# Mutating a nanobody against a DUF5615 domain-containing protein

The target was a DUF5615 domain-containing protein: MKIRFQADSDLNQAIVTGILRREPTVDFQTSNVANLSGLSDLEVLTFVARESRVLVSHDQRTMPRYFAEFVVTQTSPSVIIVLQSLSIGEAINSLIKIWQTSEAENWVNRIAYLPI

The starting nanobody, numbered sequentially rather than by an antibody scheme: QVQLVESGGGLVQAGGSLRLSCAASGSTFTNPPSGWYRQAPGKERELVAAIFGSEGTKYYADSVKGRFTISRDNAKNTVYLQMNSLKPEDTAVYYCAAFILSLGQLYWGQGTQVTVSS

Modelled complex:
Amino acid sequence: MKIRFQADSDLNQAIVTGILRREPTVDFQTSNVANLSGLSDLEVLTFVARESRVLVSHDQRTMPRYFAEFVVTQTSPSVIIVLQSLSIGEAINSLIKIWQTSEAENWVNRIAYLPI
Amino acid sequence: QVQLVESGGGLVQAGGSLRLSCAASGSTFTNPPSGWYRQAPGKERELVAAIFGSEGTKYYADSVKGRFTISRDNAKNTVYLQMNSLKPEDTAVYYCAAFILSLGQLYWGQGTQVTVSS
């Protein structure tokens, strides 16, 4: 199955819009549509697990720890951390490449960082 | 290379006790979130207990509360499951799991058999 993405509330929206402009068939849900504002990291992880979406976030500070604890007790469709130092264009390229070259089934209980 | 190795399983009579150990080898890890699962024949693997964070916050399945205790010894890089008042329904293969953040993945041990006779 193709990966379905979820933008965390802190993800730069230019990344989401840039991906959809280049690849309109990507299923990339915005944080506004999912109503993620104000949710804790654990609540966000619970939401994306229920929705079978890979979370894309800029939160390298607290999300990794909460994710590590989450996956010991629950299955997660994984998290991708986009470091703030990565340009919007490079983030778009990397996420499109992940979408093109991997499947949702390859993203179970993993955390990955961009740039690789 | 990270390996998780369970030990301490065996055959025990109902009401008895066992202590399972899960030793991580190949590297030293600081307080990785860890847990114990079990799988009985024909059933899905189920979470039994977990231990999180440097403060050692613990979770237990309802079926084992008050009978099982999870703990860890960071100096030995080992997680334990003390199982008291064992019942035949506790019979299963017990697996440890730990999330190694630097590798971004959840790791599993090979499992250790626990058999509780009535």

All structures and binding outcomes here were computed, and only experiments could confirm them.

## Mutant 1: Ser34Thr, Phe52Asn, Phe99Ile

The binder received threonine in place of Ser34 (CDR1), asparagine in place of Phe52 (CDR2) and isoleucine in place of Phe99 (CDR3). Ser34 had grazed target Val72, Phe52 had covered target Glu69, Val72 and Thr73, and Phe99 had nestled against target Phe67, Ala68, Val71 and Ile111.

The mutant greatly underperformed the starting design, the initial reference, in silico. No reliable binding pose emerged. Removing two aromatic rings probably stripped much of the packing from the target's helix.

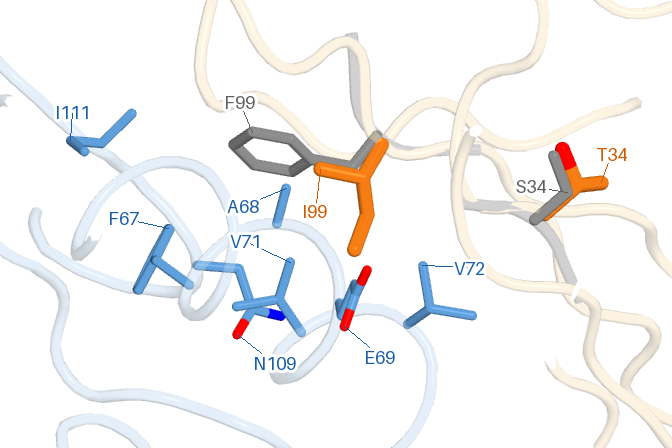
Phe99Ile and Ser34Thr overlaid on the reference pose near target Phe67, Val71 and Val72, with old side chains gray, new ones orange and target residues blue. The close-ups each come from a single predicted structure, whose polar contacts are dashed; a bond that most other predictions lack is treated as absent in the text.

## Mutant 2: Phe52Leu, Phe99Pro, Leu101Tyr

This mutant carried leucine in place of Phe52, proline in place of Phe99 and tyrosine in place of Leu101. Both phenylalanines had rested on the target helix, and CDR3's Leu101 had touched target Pro64.

Predicted affinity decreased sharply, and the binder could not be placed with confidence. Proline restricts the backbone and lacks an amide hydrogen, so it may have distorted CDR3.

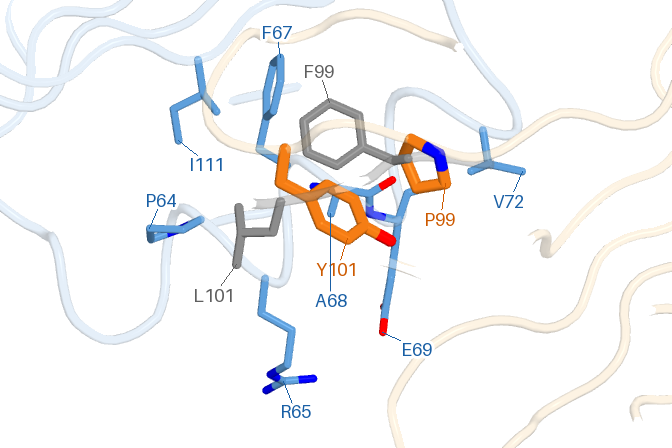
Phe99Pro and Leu101Tyr on the reference pose, beside target Pro64, Arg65 and Phe67.

## Mutant 3: Gly35Gln, Phe99Ile, Leu101Asn

Next came glutamine in place of Gly35, isoleucine in place of Phe99 and asparagine in place of Leu101. CDR1's Gly35 had just reached target Val72, while the other two had supplied nonpolar CDR3 contacts.

The result was a large predicted loss, without a dependable pose. Glutamine may have lacked room, and isoleucine, though hydrophobic, cannot reproduce a flat ring.

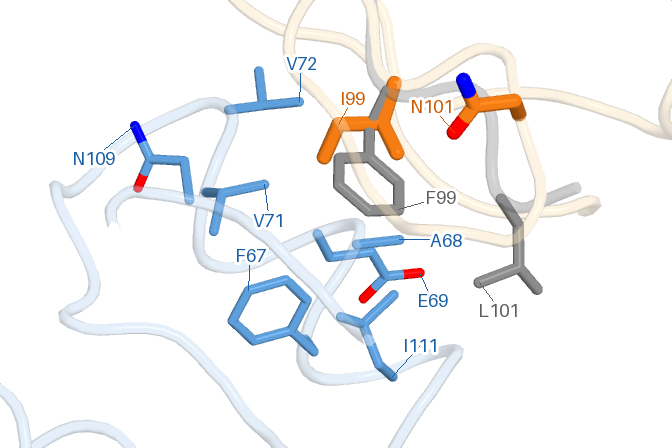
Phe99Ile and Leu101Asn on the reference pose, near target Phe67, Ala68 and Ile111.

## Mutant 4: Phe52Arg, Phe99Val, Leu106Ser

The mutations were arginine in place of Phe52, valine in place of Phe99 and serine in place of Leu106. Like the two rings, CDR3's Leu106 had leaned on the target helix, at Val71 and Val72.

This combination was predicted to weaken binding severely. Its contacts were unresolved, but replacing three hydrophobic residues plausibly left too little nonpolar surface to bury.

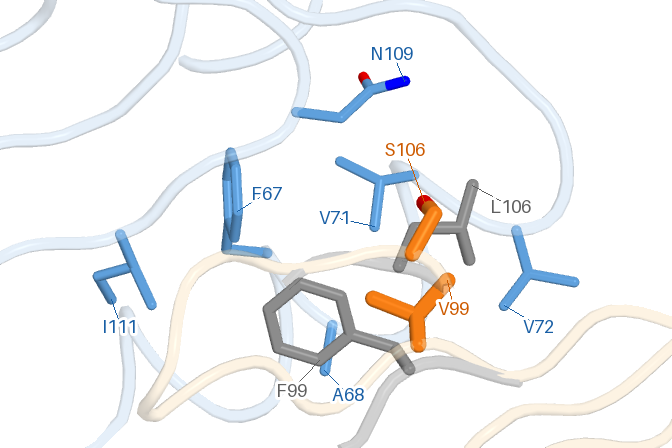
Phe99Val and Leu106Ser on the reference pose, with target Val71, Val72 and Ile111.

## Mutant 5: Ser54Glu, Lys58Thr, Leu101Tyr

Here the binder had glutamate in place of Ser54, threonine in place of Lys58 and tyrosine in place of Leu101. The first two, in CDR2, had made no consistent contact, whereas Leu101 had met target Pro64.

Predicted affinity increased, and this mutant became the reference, carrying all three mutations forward. Tyr101 lay against target Arg65 and Ala68, while Glu54 and Thr58 found no stable partner. An aromatic ring suits arginine's long side chain and flat charged group, making tyrosine the likeliest contributor, although it was not tested alone.

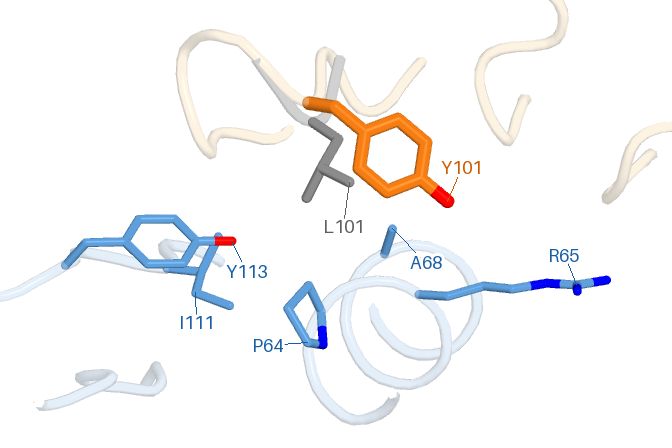
Leu101Tyr beside target Pro64, Arg65 and Ala68.

## Mutant 6: Phe52Tyr, Tyr101Thr, Leu106Asn

The new reference received tyrosine in place of Phe52, threonine in place of Tyr101 and asparagine in place of Leu106. All three had contacted the target helix, and Leu106 had also packed against target Asn109 and shared a backbone hydrogen bond with it.

The mutant was predicted to bind far worse, and in a different pose. Tyr52 occupied the target patch of Phe67, Ala68, Val71 and Ile111, Thr101 only brushed target Thr75 and Asn109, and Asn106 moved to target Thr73. Weaker CDR3 packing may have allowed this rearrangement.

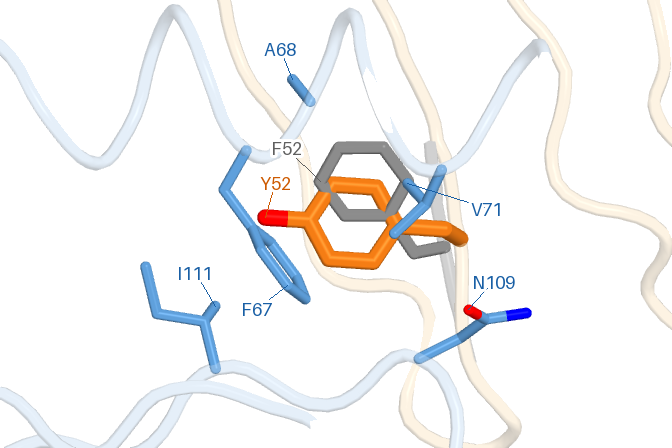
Phe52Tyr near target Phe67, Val71 and Ile111, with the old binder overlaid on the new pose.

## Mutant 7: Gly35Glu, Gly53Phe, Phe99Tyr

Three residues grew, with glutamate in place of Gly35, phenylalanine in place of Gly53 and tyrosine in place of Phe99. Gly35 had skimmed target Val72, and Gly53 target Arg65 and Glu69, while Phe99 had filled its hydrophobic patch.

A large predicted loss followed, with no trustworthy pose. The glycine sites may have been too tight, or the tyrosine hydroxyl may have been buried without a partner.

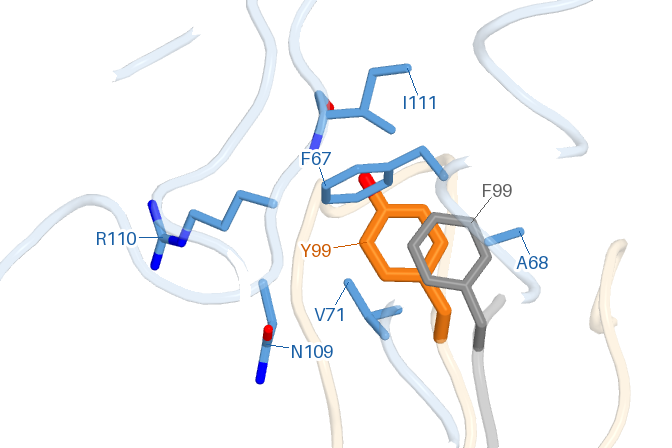
Phe99Tyr on the reference pose, among target Phe67, Ala68, Val71 and Ile111.

## Mutant 8: Phe52Lys, Phe99Leu, Gly104Met

This design had lysine in place of Phe52, leucine in place of Phe99 and methionine in place of Gly104. The rings had covered the target helix, and CDR3's Gly104 had formed a backbone-to-backbone hydrogen bond with Ile111 on a target strand.

It underperformed by a wide margin in silico, and its placement was uncertain. Reduced packing at 99 or added bulk at 104 could have contributed, but the three effects were inseparable.

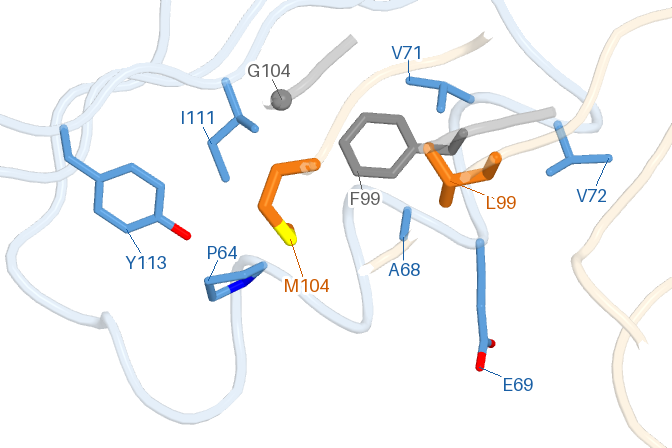
Phe99Leu and Gly104Met near target Ala68, Val71, Ile111 and Tyr113.

## Mutant 9: Ser34Ala, Phe52Lys, Gln105Glu

The binder took alanine in place of Ser34, lysine in place of Phe52 and glutamate in place of Gln105. Ser34 had grazed target Val72, Phe52 had covered target Glu69, Val72 and Thr73, and CDR3's Gln105 had packed against and hydrogen-bonded to target Arg110.

These mutations were predicted to strengthen binding, and all three entered the reference. Glu105 formed a salt bridge with target Arg110, Lys52 lay along target Glu69 and Thr73, and Ala34 kept its light contact. Binder Pro33 gained target Val72, and binder Tyr59 gained target Thr73. Meanwhile Phe99 lost its packing against target Ile111, and Leu106 against target Val72 and Asn109.

Better charge matching was a plausible cause, though no mutation was isolated. Lys52 was evidently tolerable here, suggesting that mutant 8 had suffered from its other changes.

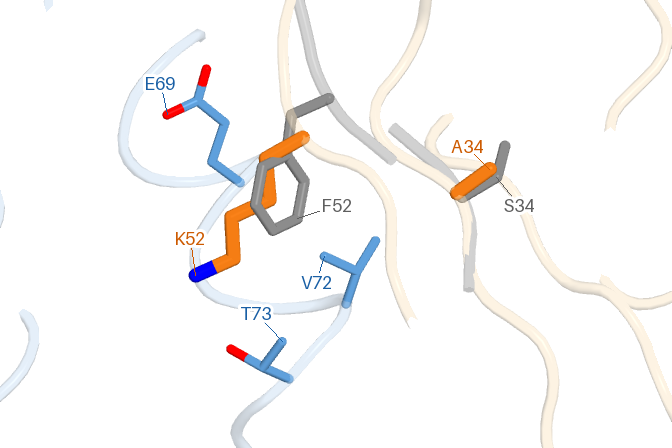
Phe52Lys and Ser34Ala beside target Glu69, Val72 and Thr73.

## Mutant 10: Lys52Gly, Glu54Asp, Gly104Asp

The changes were glycine in place of Lys52, aspartate in place of Glu54 and aspartate in place of Gly104. Lys52 had contacted target Glu69 and Thr73, Glu54 had brushed target Arg65, and Gly104 had bonded to target Ile111.

Predicted affinity decreased steeply. Gly52 scarcely reached target Glu69, and Asp54 formed a salt bridge with target Arg65 but approached the like-charged Glu69. Asp104 kept the backbone bond and added packing on Ile111. Despite some new contacts elsewhere, binder Pro33, Tyr59 and Tyr101 lost target Val72, Thr73 and Arg65, respectively. Repulsion and lost packing probably outweighed the additions.

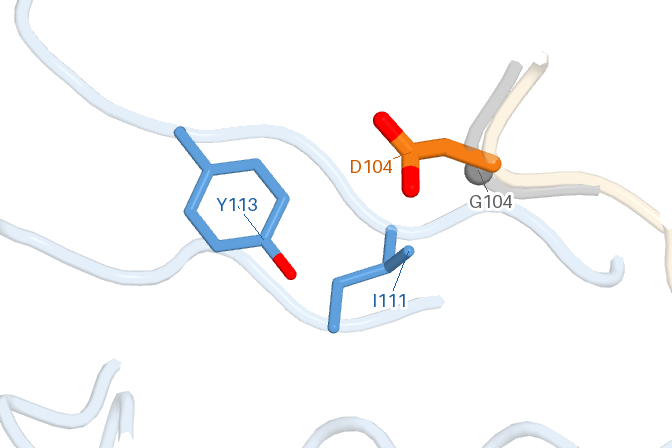
Gly104Asp next to target Ile111 and Tyr113.

## Mutant 11: Gly53Pro, Phe99Met, Leu103Phe

This mutant combined proline in place of Gly53, methionine in place of Phe99 and phenylalanine in place of Leu103. Gly53 had skimmed target Glu69, Phe99 had pressed against target Phe67, Ala68 and Val71, and Leu103 had lacked a regular partner.

It was predicted to bind much worse, with no convincing pose. Flexible methionine may have substituted poorly for a rigid ring, and proline may have strained CDR2.

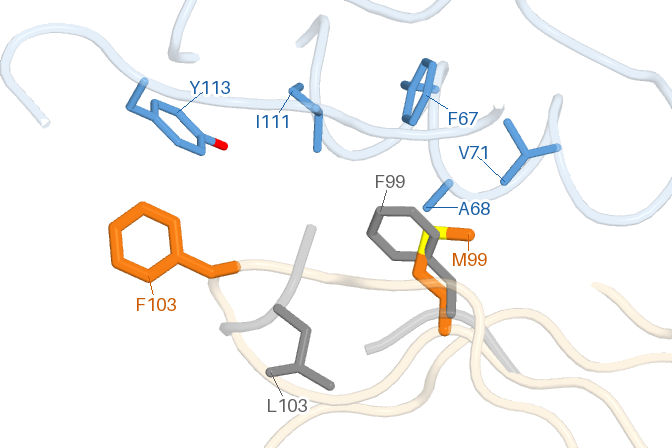
Phe99Met and Leu103Phe on the reference pose, near target Phe67, Val71 and Tyr113.

## Mutant 12: Pro33Trp, Lys52Tyr, Phe99His

The binder was given tryptophan in place of Pro33, tyrosine in place of Lys52 and histidine in place of Phe99. CDR1's Pro33 had sat against target Ala68, Glu69 and Val72, with the other two on the same helix.

The predicted loss was large, and no pose was credible. Tryptophan probably overfilled proline's space, while histidine brought polarity to a nonpolar patch.

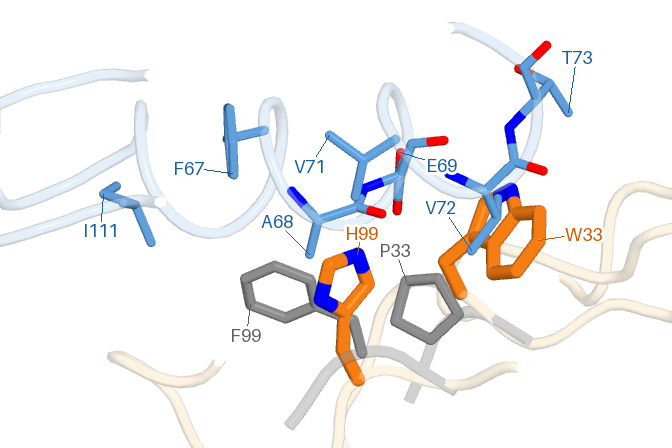
Pro33Trp and Phe99His on the reference pose, with target Ala68, Glu69, Val71 and Val72.

## Mutant 13: Lys52Met, Gly104Glu, Glu105Ser

Methionine in place of Lys52 was joined by glutamate in place of Gly104 and serine in place of Glu105. Lys52 had touched target Glu69 and Thr73, while Gly104 and Glu105 had held the target strand at Ile111 and Arg110.

In silico, the mutant underperformed heavily. Met52 contacted only target Glu69, and Ser105 exchanged the salt bridge for a hydrogen bond to the backbone of target Asn109. Glu104 retained its backbone bond and packed against target Ile111 and Tyr113. Other contacts appeared, but the three helix contacts lost elsewhere in mutant 10 vanished again, which, with the missing salt bridge, may explain the result.

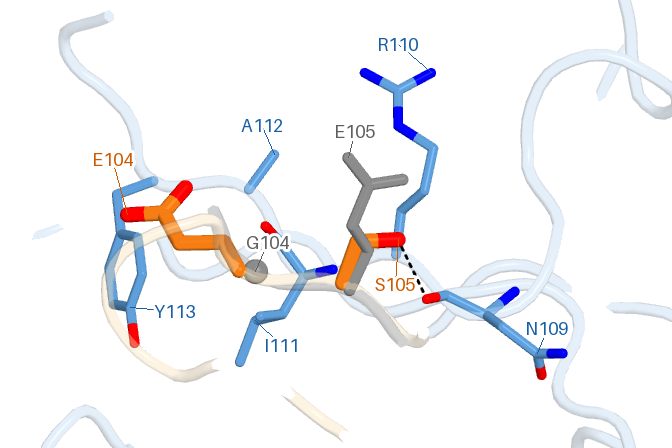
Gly104Glu and Glu105Ser along target Asn109, Arg110, Ile111 and Tyr113.

## Mutant 14: Phe99Asn, Gly104Asn, Leu106Asn

CDR3 received asparagine in place of each of Phe99, Gly104 and Leu106. Phe99 and Leu106 had both touched target Val71, and Gly104 had paired with the target strand.

The mutations were predicted to weaken binding drastically, leaving the pose undefined. Small polar amides are costly to remove from water and were probably poor partners for this hydrophobic surface.

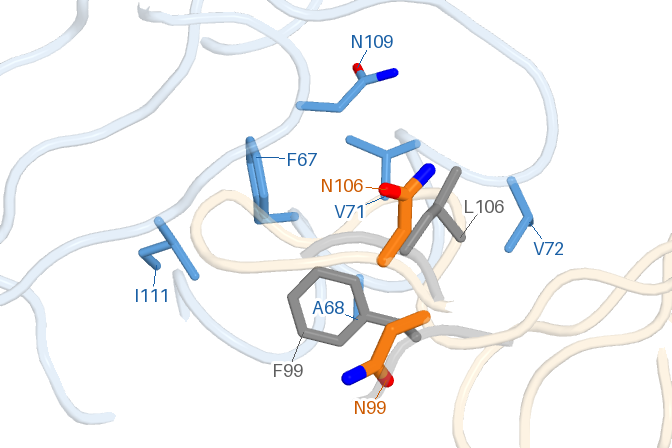
Phe99Asn and Leu106Asn on the reference pose, near target Phe67, Ala68 and Val71.

## Mutant 15: Ala34Val, Glu105Asn, Leu106Glu

This design carried valine in place of Ala34, asparagine in place of Glu105 and glutamate in place of Leu106. Their respective target partners had been Val72 (lightly), Arg110 and Val71.

Predicted affinity decreased greatly, and no reliable complex emerged. Moving the negative charge along by one residue likely sacrificed the salt bridge and pointed a carboxylate toward nonpolar Val71.

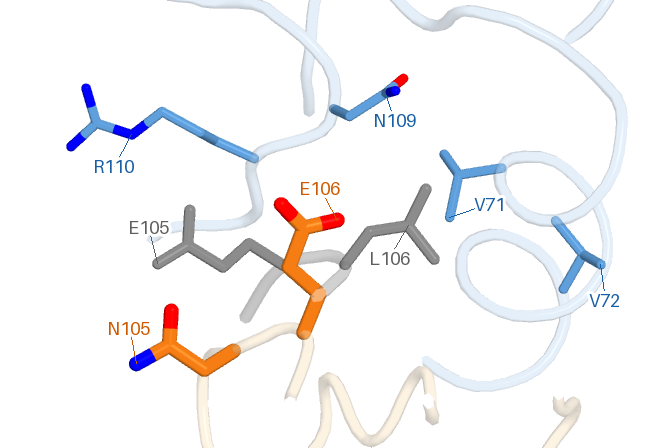
Leu106Glu and Glu105Asn beside target Val71, Val72, Asn109 and Arg110.

## Mutant 16: Pro33Tyr, Ala34Ile, Leu106Phe

The binder had tyrosine in place of Pro33, isoleucine in place of Ala34 and phenylalanine in place of Leu106. Pro33 had packed against the target helix, Ala34 had grazed its Val72, and Leu106 had met its Val71.

This mutant was predicted to bind far worse and could not be positioned reliably. All three side chains were larger, so crowding may have held the binder off the helix.

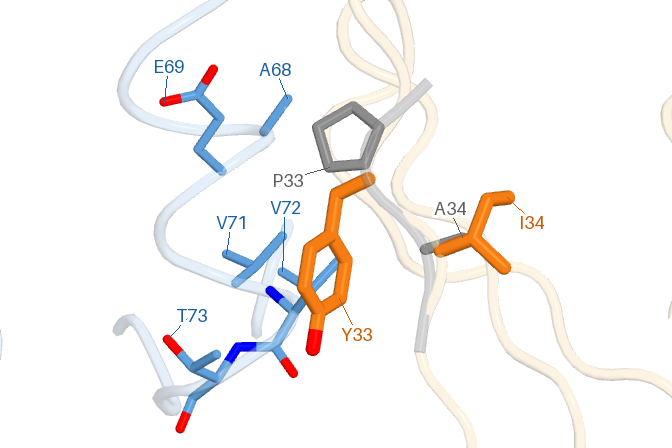
Pro33Tyr and Ala34Ile on the reference pose, near target Ala68, Glu69 and Val72.

## Mutant 17: Glu54Ala, Gly104Tyr, Glu105Tyr

The mutations were alanine in place of Glu54 and tyrosine in place of both Gly104 and Glu105. Glu54 had brushed target Arg65, and the other two had bonded to target Ile111 and Arg110.

A large predicted loss resulted. Ala54 had no lasting contact, Tyr104 kept the backbone bond while covering target Ile111 and Tyr113, and Tyr105 lay against target Asn109 and Arg110 without a salt bridge. Despite new hydrogen bonds from CDR2, binder Tyr59 and Tyr101 lost target Thr73 and Arg65. Mutants 10 and 13 shared those losses, suggesting that a side chain at 104 shifted the binder.

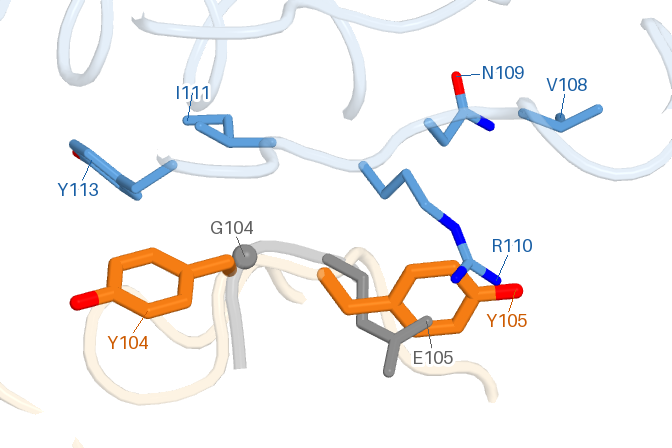
Gly104Tyr and Glu105Tyr with target Asn109, Arg110, Ile111 and Tyr113.

## Mutant 18: Lys52Phe, Thr58Lys, Tyr101Phe

Two starting residues returned, phenylalanine in place of Lys52 and lysine in place of Thr58, alongside phenylalanine in place of Tyr101. Lys52 had contacted target Glu69 and Thr73, Tyr101 had contacted target Arg65 and Ala68, and Thr58 had touched nothing consistently.

The mutant underperformed the reference in silico. Phe101 preserved tyrosine's contacts, Phe52 regained target Val72, and Lys58 stayed unengaged. Binder Pro33 traded target Val72 for Arg65, and binder Tyr59 lost target Thr73. Removing the positive charge near Glu69 may have mattered, but the contacts gave no clear explanation.

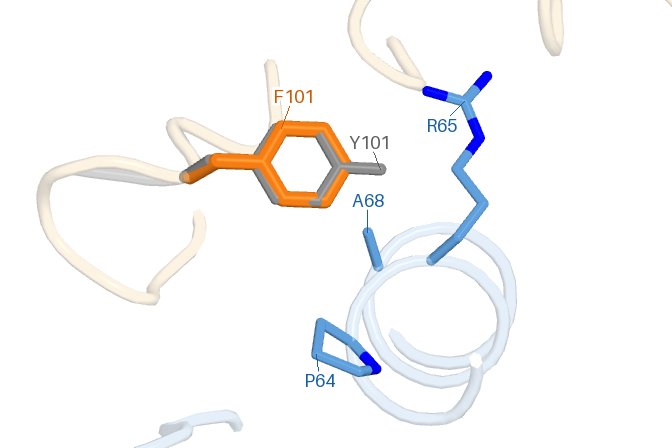
Tyr101Phe beside target Pro64, Arg65 and Ala68.

## The best design and what the predictions favored

Mutant 9, which included the mutations of mutant 5, was best overall. It had a confidently modelled interface and was predicted to bind far better than the starting nanobody.

Its sequence was: QVQLVESGGGLVQAGGSLRLSCAASGSTFTNPPAGWYRQAPGKERELVAAIKGEEGTTYYADSVKGRFTISRDNAKNTVYLQMNSLKPEDTAVYYCAAFIYSLGELYWGQGTQVTVSS

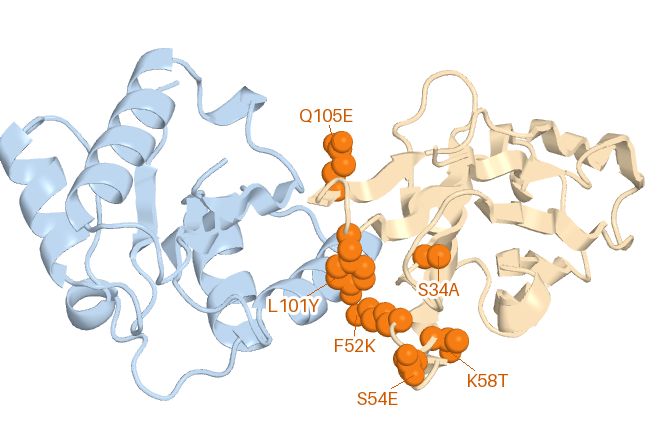
The final complex, with the target pale blue, the binder pale orange and side chains differing from the start as orange spheres.

On the target helix, the predictions favored close-fitting nonpolar residues: binder Phe99 against target Phe67, Ala68 and Val71, Leu106 against Val71, and compact Pro33 against Ala68, Glu69 and Val72. Around these, they favored aromatic Tyr101 beside target Arg65 and Lys52 beside target Glu69. Binder Tyr37 hydrogen-bonded to the backbone of target Val72, while binder Leu47 and Tyr59 touched target Thr73, though none of these three was varied. On the target strand, the preferred arrangement was binder Gly104 pairing with the Ile111 backbone and acidic Glu105 facing Arg110.

The predictions disfavored replacing Phe99 or Leu106, adding bulk at binder positions 33 to 35 or 53, giving position 104 a side chain, and removing the charge at 105. Extra local contacts did not appear to compensate for disturbing the fit elsewhere. Because every mutant changed three residues, these preferences remained inferences from combinations.